Mutations in a minibinder designed against para-aminobenzoate synthase component I

The starting design is a helical minibinder of 90 residues that lays its second and fourth helices against bacterial para-aminobenzoate synthase component I. Nothing here has been tested at the bench, and all structures and effects on binding are a model's predictions.

Target sequence: MKNPTLIEPKSYNFLSINEFLTNFNDYYNKSIPFIFTIDFDIKHFYLEKLQNLITNDNVLFNFNGITNHSSMFKIDKNLYLKKFPIDYESYLKKFEIVQSHLKQGDSYLLNLTAPTKIETNLSLKEIYLLSNSKYKLYFYGIFTFFSPETFITIEDSIIKTHPMKGTIDSSIPNAKEVLLNDEKELAEHITVVDLLRNDLNMVSKKVTVTNFRYFSEINLNNKKIYQTSTEIVGNIKSSYQKNIAELIIRLLPAGSVTGAPKKKTVDIIKSVETYERFFYTGISGLFDGKILDTCVNIRYIEKTQDDLYYKSGGGITVYSNPINEYNELIEKVYVPISRNYKA

Starting binder sequence: MLSFEESKKKLKKIFKKIKKIFKKGDDDSDYMQEKFELILEFLKEMKTFKENFSEEKVKEVTKELRKQLKSDFDDDEDVYILLKKILDYV

Predicted structure:
């Protein structure tokens, strides 16, 4: 006669903040490789040594080519993905509350998000394996993400961040020049760069802008998008050089997924969004023993009971159009797939 | 129908406001809306200026603005570097 075990779900027991800070700094200062993830609310912390994940089936990752699984995974299925987004009227009500706060000056920029229920022929792990991105993580059947967005990198006491603002469809004639010559896009980009420059000044010295408005390509559902970013660099303050975990916490939440000013904007987000972000728009990172490389947890799917939810959104300003922002939220609900499936 | 001197004075006035707002309120992201609006105003006025005046006159004005920027900031200040990018872009 078996007694049922009632310790479910098979969720990882997260670390306390003190356990996270202690373990992070111990491993970092000893050059021991590890991976970590932090939720949006800065309440759930996971951290594990890479050596303990070599044969793990519950935590899979690929961070900028550093991975714990074979590239020989075969998925003999085409991805089927059906979307059930928030209806426009419900989105518009939230958008109008945000706009009211922006117009009153309570915030300048606010990242407004919502979950989209999806139906698919693939499991969460299969979606992870199929996806192609700079940063991807699969976590205990609870969530996966496949993020294109670097948060910060740290090497030899040098911190870098790469604020991203401004995109254009690459198929537009002279697309790069069109984007570069758009005055509103330039003003918005400079404003975001200034915000991240101020953030870096909290934890580093001699902050400088080194590569202004450089282009990168992003695959977006069978088309290519050009995106502009700026590199900002700083020399980490001596008080943080042995306390990198505290440096990371000081910079959270990520400005690209909250807004400015951070504290007031987070309060508005929590009052307007009627769902829990959980690890969506948190951060994750991998330390290889020399370089700490971190991302923002976007392009994110979470399993709740038997349903899958793709979480997405965008930054709202006083100049934002609600139809355009709603359509963008929906357009972001996709999985970037290897070119081999397009042949 | 603004003259070269009137247009130049207008650009210099806007840029002076930009310099002032970037010196204030760096600590908590206050003034972000005003920074955006002033930058956008400057870029639009510079575009109009470029349409109305010769390349030589545009270079004269941007040279004067760069000189003002150097007089107000140290070369290694992060604010100087950022504002210089605004001038380099136009």
């Amino acid at each position: 006669m078996k007694n049922p075990t009632l310790i479910e779900p098979k969720s990882y027991n997260f670390l306390s903040i003190n356990e996270f800070l202690t373990n992070f700094n111990d491993y970092y200062n000893k050059s021991i490789p590890f991976i970590f993830t932090i939720d949006f609310d800065i309440k759930h912390f996971y951290l594990e040594k890479l050596q303990n994940l070599i044969t793990n089936d519950n935590v899979l990752f690929n961070f900028n080519g550093i991975t714990n699984h074979s590239s020989m995974f075969k998925i003999d299925k085409n991805l089927y993905l059906k979307k059930f987004p928030i209806d426009y009227e419900s989105y518009l009500k939230k958008f109008e509350i945000v706009q009211s706060h922006l117009k009153q000056g309570d915030s300048y920029l606010l990242n407004l998000t919502a979950p989209t229920k999806i139906e698919t022929n693939l499991s969460l792990k299969e979606i992870y394996l199929l996806s192609n991105s700079k940063y991807k993580l699969y976590f205990y059947g609870i969530f996966t993400f496949f993020s294109p967005e670097t948060f910060i990198t740290i090497e030899d006491s040098i911190i870098k961040t790469h604020p991203m603002k401004g995109t254009i469809d690459s198929s537009i004639p002279n697309a790069k020049e069109v984007l570069l010559n758009d005055e509103k896009e330039l003003a918005e980009h400079i404003t975001v760069v200034d915000l991240l420059r101020n953030d870096l000044n909290m934890v580093s010295k001699k902050v400088t802008v080194t590569n202004f408005r450089y282009f990168s390509e992003i695959n977006l559902n069978n088309k290519k998008i050009y995106q502009t970013s700026t590199e900002i660099v700083g020399n980490i303050k001596s008080s943080y050089q042995k306390n990198i975990a505290e440096l990371i916490i000081r910079l959270l939440p990520a400005g690209s997924v909250t807004g400015a000013p951070k504290k007031k904007t987070v309060d508005i987000i929590k009052s307007v969004e009627t769902y829990e972000r959980f690890f969506y728009t948190g951060i994750s990172g991998l330390f290889d023993g020399k370089i700490l490389d971190t991302c923002v947890n976007i392009r994110y799917i979470e399993k709740t009971q038997d349903d899958l939810y793709y979480k997405s959104g965008g930054g709202i300003t006083v100049y934002s159009n609600p139809i355009n922002e709603y359509n963008e939220l929906i357009e972001k609900v996709y999985v970037p797939i290897s070119r081999n499936y397009k042949a | 129908m603004l003259s070269f001197e009137e247009s130049k004075k207008k650009l210099k006035k806007i840029f002076k406001k930009i310099k002032k707002i970037f010196k204030k309120g760096d600590d908590d992201s206050d003034y972000m809306q005003e920074k955006f609006e002033l930058i956008l105003e400057f870029l639009k006025e510079m575009k109009t200026f470029k349409e109305n005046f010769s390349e030589e006159k545009v270079k004269e004005v941007t040279k004067e603005l760069r000189k003002q920027l150097k007089s107000d900031f140290d070369d290694d200040e992060d604010v100087y570097i950022l504002l210089k990018k605004i001038l380099d872009y136009v």

On binder helix 2, Met32, Phe36, Ile39, Leu40 and Leu43 pack against the target's Tyr108 and its helical stretch from Glu183 to Thr191. Binder helix 4 reaches target Arg197 and the strand residues Thr208, Phe212 and Arg213. The binder's Lys35 and Lys47 form salt bridges with target Asp194 and Glu183, respectively. The starting design serves as the first running best, and each variant is built on the running best of the moment. Mutations always refer to the binder.

After p.Phe22Ala/p.Gln33Val, the binder is predicted to hold the target far more loosely than the running best does. Phe22, on helix 1, packs on target Asp194, while Gln33, on helix 2, touches target Tyr108 and hydrogen-bonds to Tyr319. Alanine lacks the bulk and valine the amide for these roles, but the variant has no reliable pose to show which loss matters.

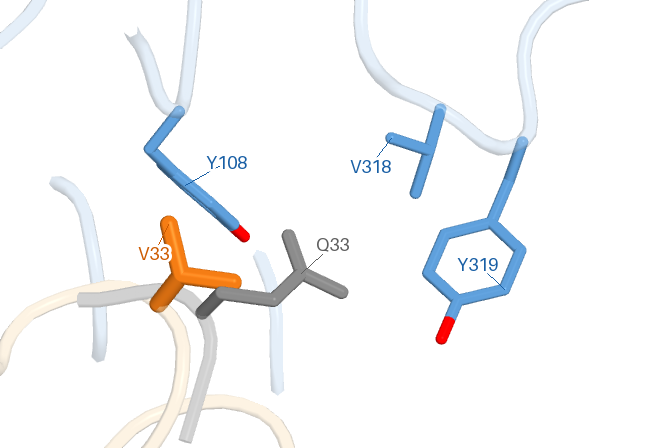
Binder p.Gln33Val overlaid on the starting pose near target Tyr108, Val318 and Tyr319, with the old side chain gray, the new one orange and target residues blue. Only one of the repeated predictions is pictured each time, with dashes for its possible hydrogen bonds; a bond that most other predictions lack is treated as absent in the text.

Against the target, the p.Asp26His/p.Ile39Leu variant is predicted to perform far worse than the running best. The loop residue Asp26 pairs with target Arg197, a salt bridge histidine cannot replace, and Ile39 rests on target Ala187 and Ile190. The model cannot place this variant with confidence, so the cause is unresolved.

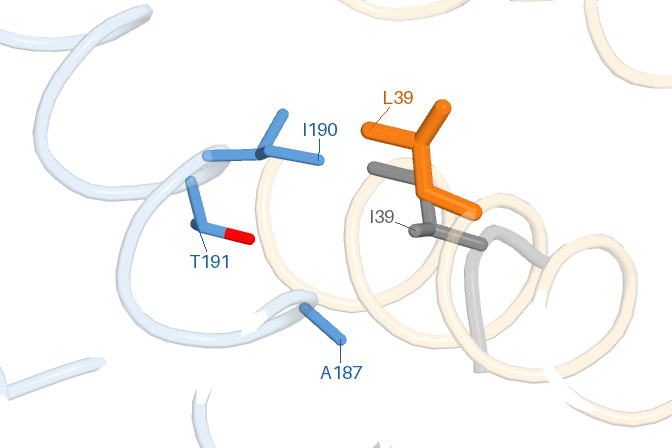
Binder p.Ile39Leu overlaid on the starting pose near target Ala187, Ile190 and Thr191.

Judged against the running best, the modelled hold of p.Ile39Tyr/p.Tyr89His is firmer. Tyr39 keeps the packing on target Ala187 and Ile190 and adds a hydrogen bond to Asp194, so tyrosine seems suited to a greasy patch with an acidic edge. On helix 4, His89 preserves the contacts with target Leu186 and Arg213, including the hydrogen bond to the latter, and trades Leu180 for Phe212. Binder Asp28 takes over the Arg197 salt bridge from Asp26. Both mutations are carried forward in the new running best.

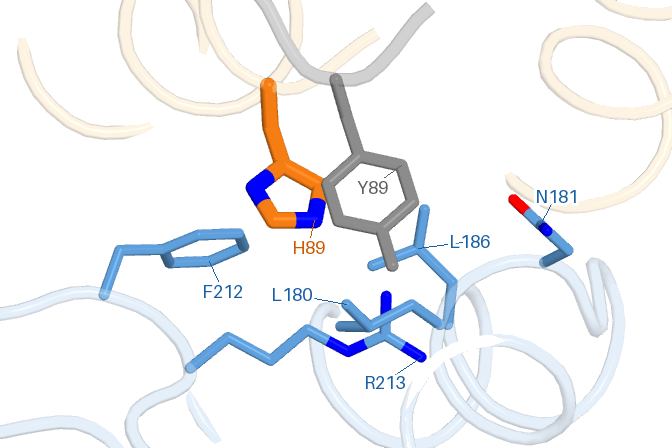
Binder p.Tyr89His near target Leu180, Leu186, Phe212 and Arg213.

After p.Phe36Asn/p.Val79Met, the binder is expected to hold on far more loosely than the running best. Phe36 spans target Tyr108, Ala187, Glu188, Thr191 and Tyr319, whereas asparagine reaches only Tyr108 and Thr191, albeit with hydrogen bonds. Position 79, on helix 4, only grazes target Arg197 in either form. The missing ring is the likelier cause, although binder Asp28 also loses its salt bridge.

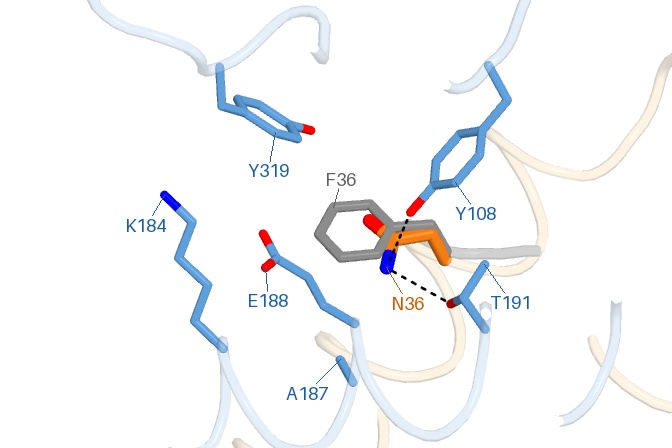
Binder p.Phe36Asn near target Tyr108, Ala187, Thr191 and Tyr319.

The p.Leu40Glu/p.His89Met variant performs far worse in the prediction than the running best. Glu40 retains contact with target Lys184 and Ala187 but leaves Glu183, perhaps through like-charge repulsion. Met89 picks up target Ile190 but gives up Arg213 and its hydrogen bond. Either change could be responsible.

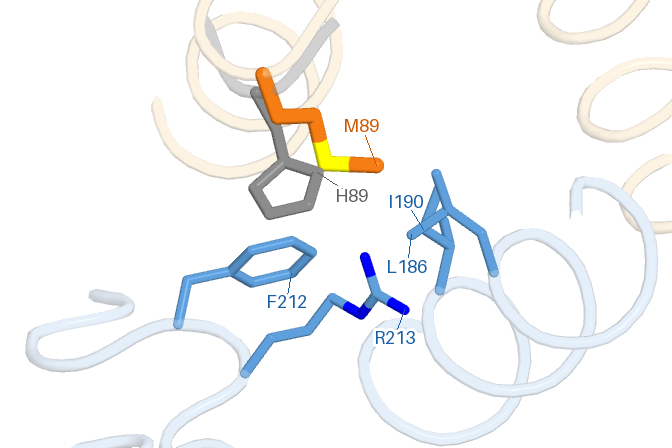
Binder p.His89Met near target Leu186, Ile190, Phe212 and Arg213.

Compared with the running best, p.Ser29Ala/p.Gln33Met has a looser computed hold. Ala29, in the loop, touches target Pro261 as serine does, and Met33 adds target Val318 to the existing contact with Tyr108. These contacts do not explain the decline.

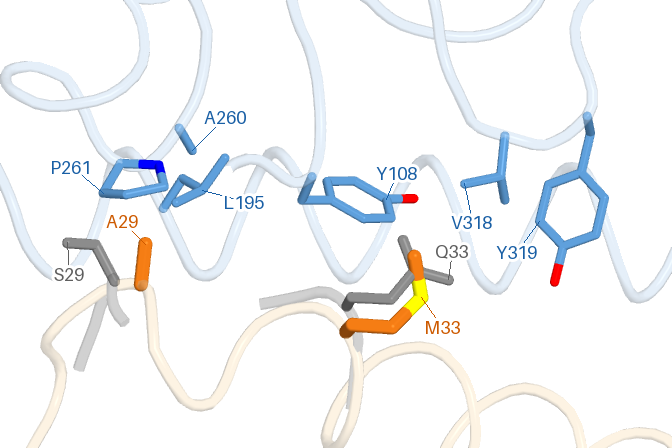
Binder p.Ser29Ala/p.Gln33Met near target Tyr108, Pro261, Val318 and Tyr319.

After p.Met32Tyr/p.Phe36Pro, the predicted grip is far looser than that of the running best. Met32 lies among target Tyr108, Thr191, Asp194 and Leu195, of which tyrosine keeps only Leu195 while gaining a hydrogen bond to Asn198. Pro36 loses target Ala187, Glu188 and Tyr319, and proline may also distort the helix.

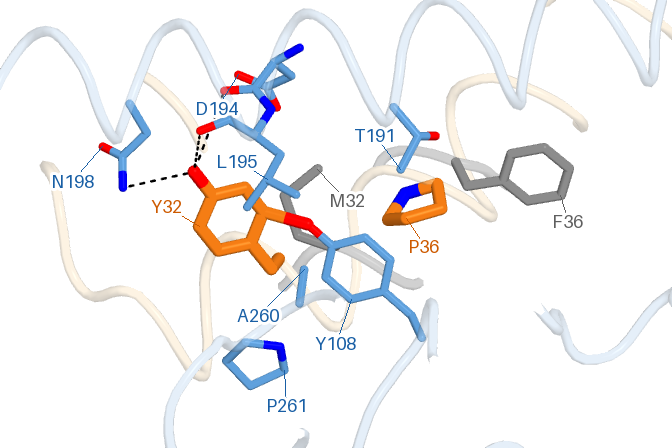
Binder p.Met32Tyr/p.Phe36Pro near target Tyr108, Thr191, Leu195 and Asn198.

Against the target, p.Phe36His/p.Tyr39Ile is modelled to do worse than the running best. His36 touches the same target residues as phenylalanine. Restoring Ile39 keeps the packing on Ala187 and Ile190 but removes the hydrogen bond to Asp194, a plausible cost, and the binder's Asp28 salt bridge disappears too.

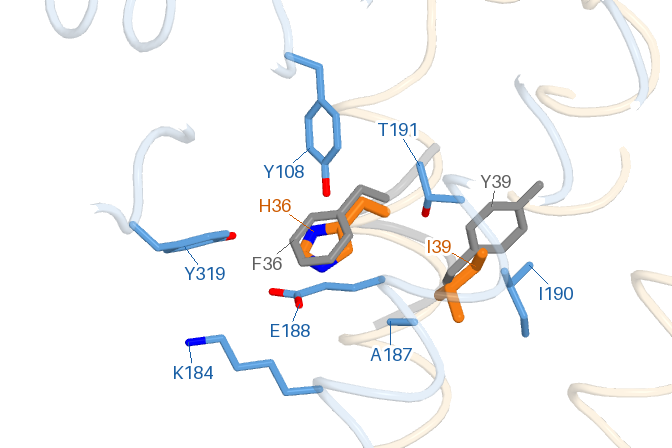
Binder p.Phe36His/p.Tyr39Ile near target Tyr108, Ala187, Ile190 and Tyr319.

Judged against the running best, the predicted hold of p.Phe22Leu/p.Lys47Phe is looser. Leu22 merely brushes target Asp194, where phenylalanine packs. On helix 2, Phe47 contacts target Asn181 and Glu183 but cannot form lysine's salt bridge to the latter. Both losses may contribute.

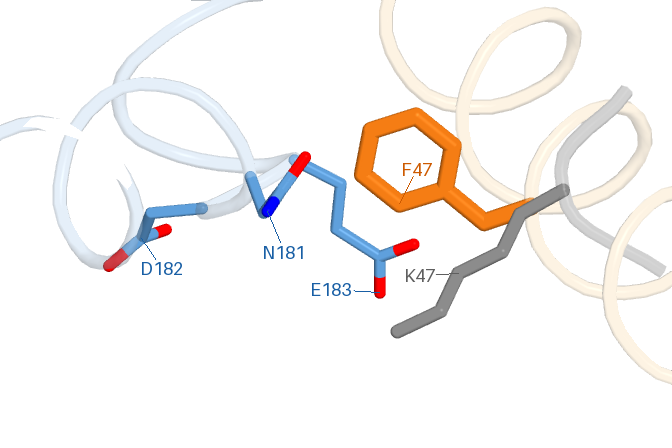
Binder p.Lys47Phe near target Asn181, Asp182 and Glu183.

After p.Met32Ile/p.Phe36His, the binder is predicted to hold on about as tightly as the running best, which stays in place. Ile32 reproduces methionine's contacts. His36 packs on target Tyr108, Ala187 and Glu188, leaves Tyr319, and hydrogen-bonds to Tyr108 and Thr191. A polar ring thus seems tolerable here, which suggests that the earlier His36 variant suffered mainly from losing Tyr39, though Ile32 could be compensating.

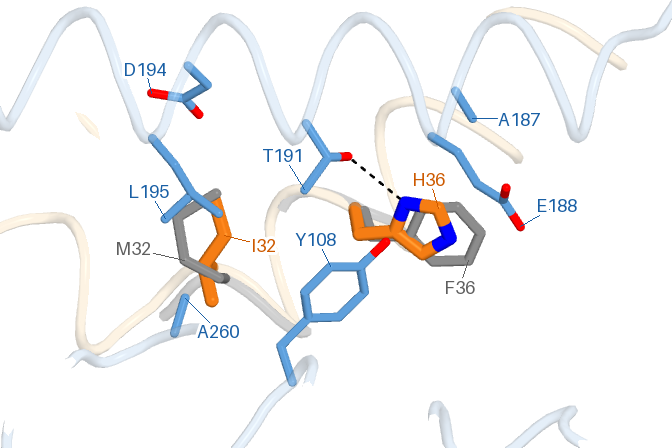
Binder p.Met32Ile/p.Phe36His near target Tyr108, Ala187, Thr191 and Leu195.

The p.Phe22Asn/p.Leu40Ala variant is expected to perform far worse than the running best. It removes the ring that lies on target Asp194 and shortens the side chain covering target Glu183, Lys184 and Ala187. No dependable pose emerges, so lost hydrophobic packing is only an inference.

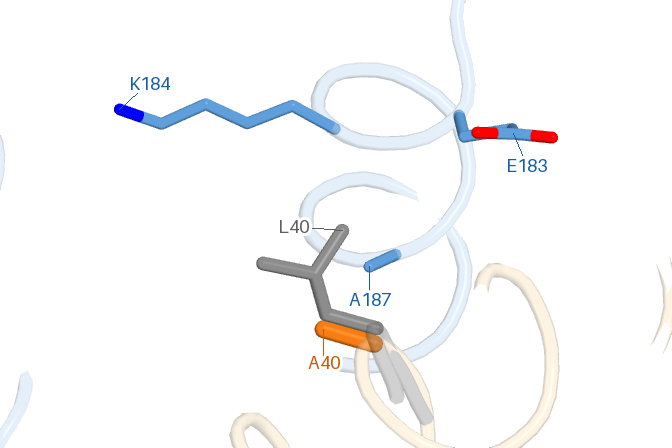
Binder p.Leu40Ala near target Glu183, Lys184 and Ala187.

Relative to the running best, the computed hold of p.Phe36Ala/p.Tyr39Arg is far looser. Both rings over target Ala187 are gone, and the model finds no credible placement. Arginine could in principle pair with target Asp194, but it is probably a poor cover for Ala187 and Ile190.

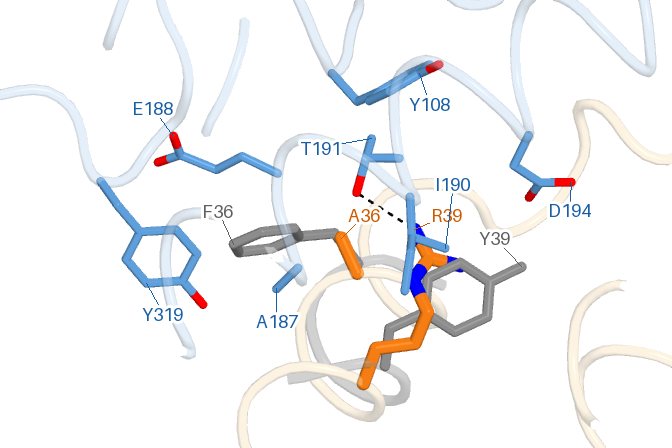
Binder p.Phe36Ala/p.Tyr39Arg near target Tyr108, Ala187, Ile190 and Asp194.

After p.Asp28His/p.Asp78Leu, the modelled binder holds on more loosely than the running best. Both aspartates, in the loop and on helix 4, form salt bridges with target Arg197, and neither replacement does. Leu78 gains packing on target Thr208 and Val209 but forfeits a hydrogen bond to Asn201, and binder His89 loses its bond to Arg213. The added hydrophobic contact apparently fails to repay the polar losses.

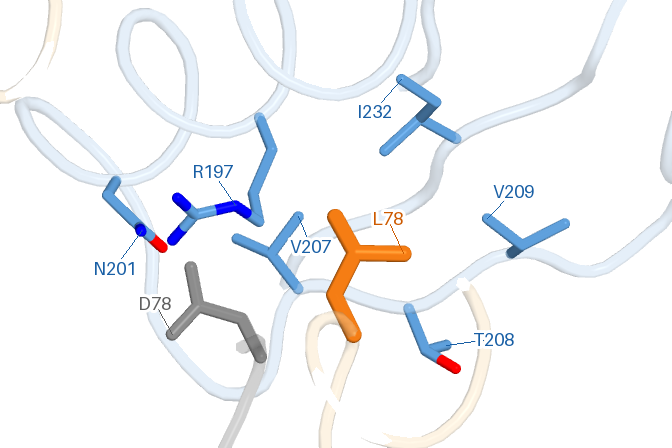
Binder p.Asp78Leu near target Arg197, Asn201, Thr208 and Val209.

Against the target, p.Ser29Gly/p.Asp78Ser is predicted to perform better than the running best. Ser78 keeps the hydrogen bond to target Asn201 and the packing on Arg197 and Val207, and exchanges the Arg197 salt bridge for a hydrogen bond. Gly29 largely withdraws from target Pro261. Binder Asp26 reclaims Arg197 from Asp28 and gains a backbone hydrogen bond to target Asn198, possibly because glycine frees the loop. The two mutations cannot be credited separately, and both are kept.

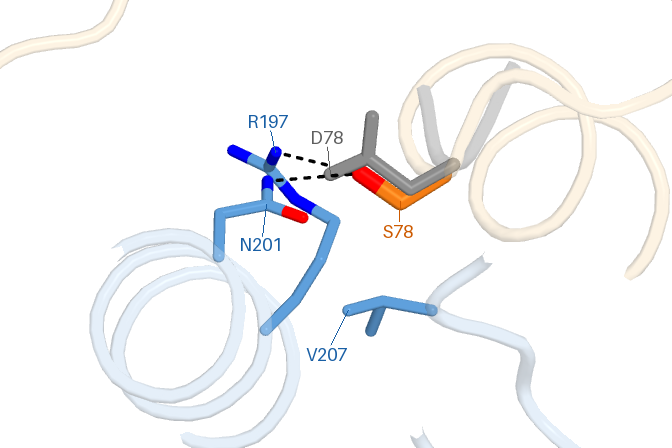
Binder p.Asp78Ser near target Arg197, Asn201 and Val207.

The best design overall is therefore p.Ser29Gly/p.Ile39Tyr/p.Asp78Ser/p.Tyr89His, which has a confidently modelled interface and is predicted to bind far better than the starting design.

Final binder sequence: MLSFEESKKKLKKIFKKIKKIFKKGDDDGDYMQEKFELYLEFLKEMKTFKENFSEEKVKEVTKELRKQLKSDFDDDESVYILLKKILDHV

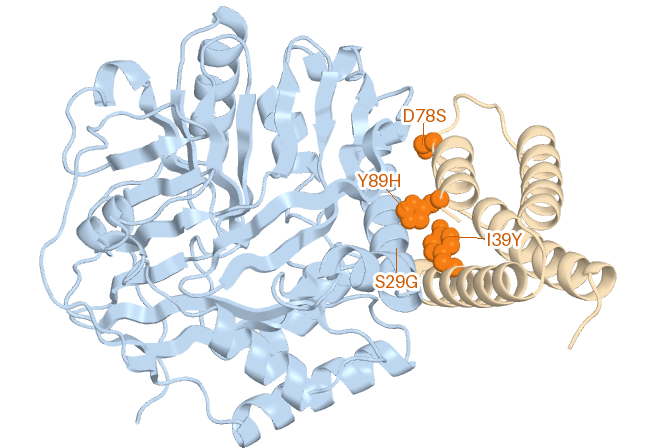
The final complex, with the target pale blue, the binder pale orange and side chains that differ from the start as orange spheres.

Although every mutation was assessed in a pair, the predictions favor a consistent pattern. Binder helix 2 carries the core, with methionine or isoleucine at 32, a ring at 36 against target Tyr108, tyrosine at 39 linking Ile190 to Asp194, and leucine at 40, supported by Phe22 on helix 1. Around it, they favor Lys47 opposite target Glu183, a small hydrogen-bonding residue at 78 for Arg197 and Asn201, a hydrogen-bonding ring at 89 for Arg213, and a loop with Gly29 and an aspartate facing Arg197. They argue against shrinking the side chains at 22, 36 or 40, placing charge at 39 or 40, and trading the polar contacts at 47, 78 or 89 for hydrophobic ones.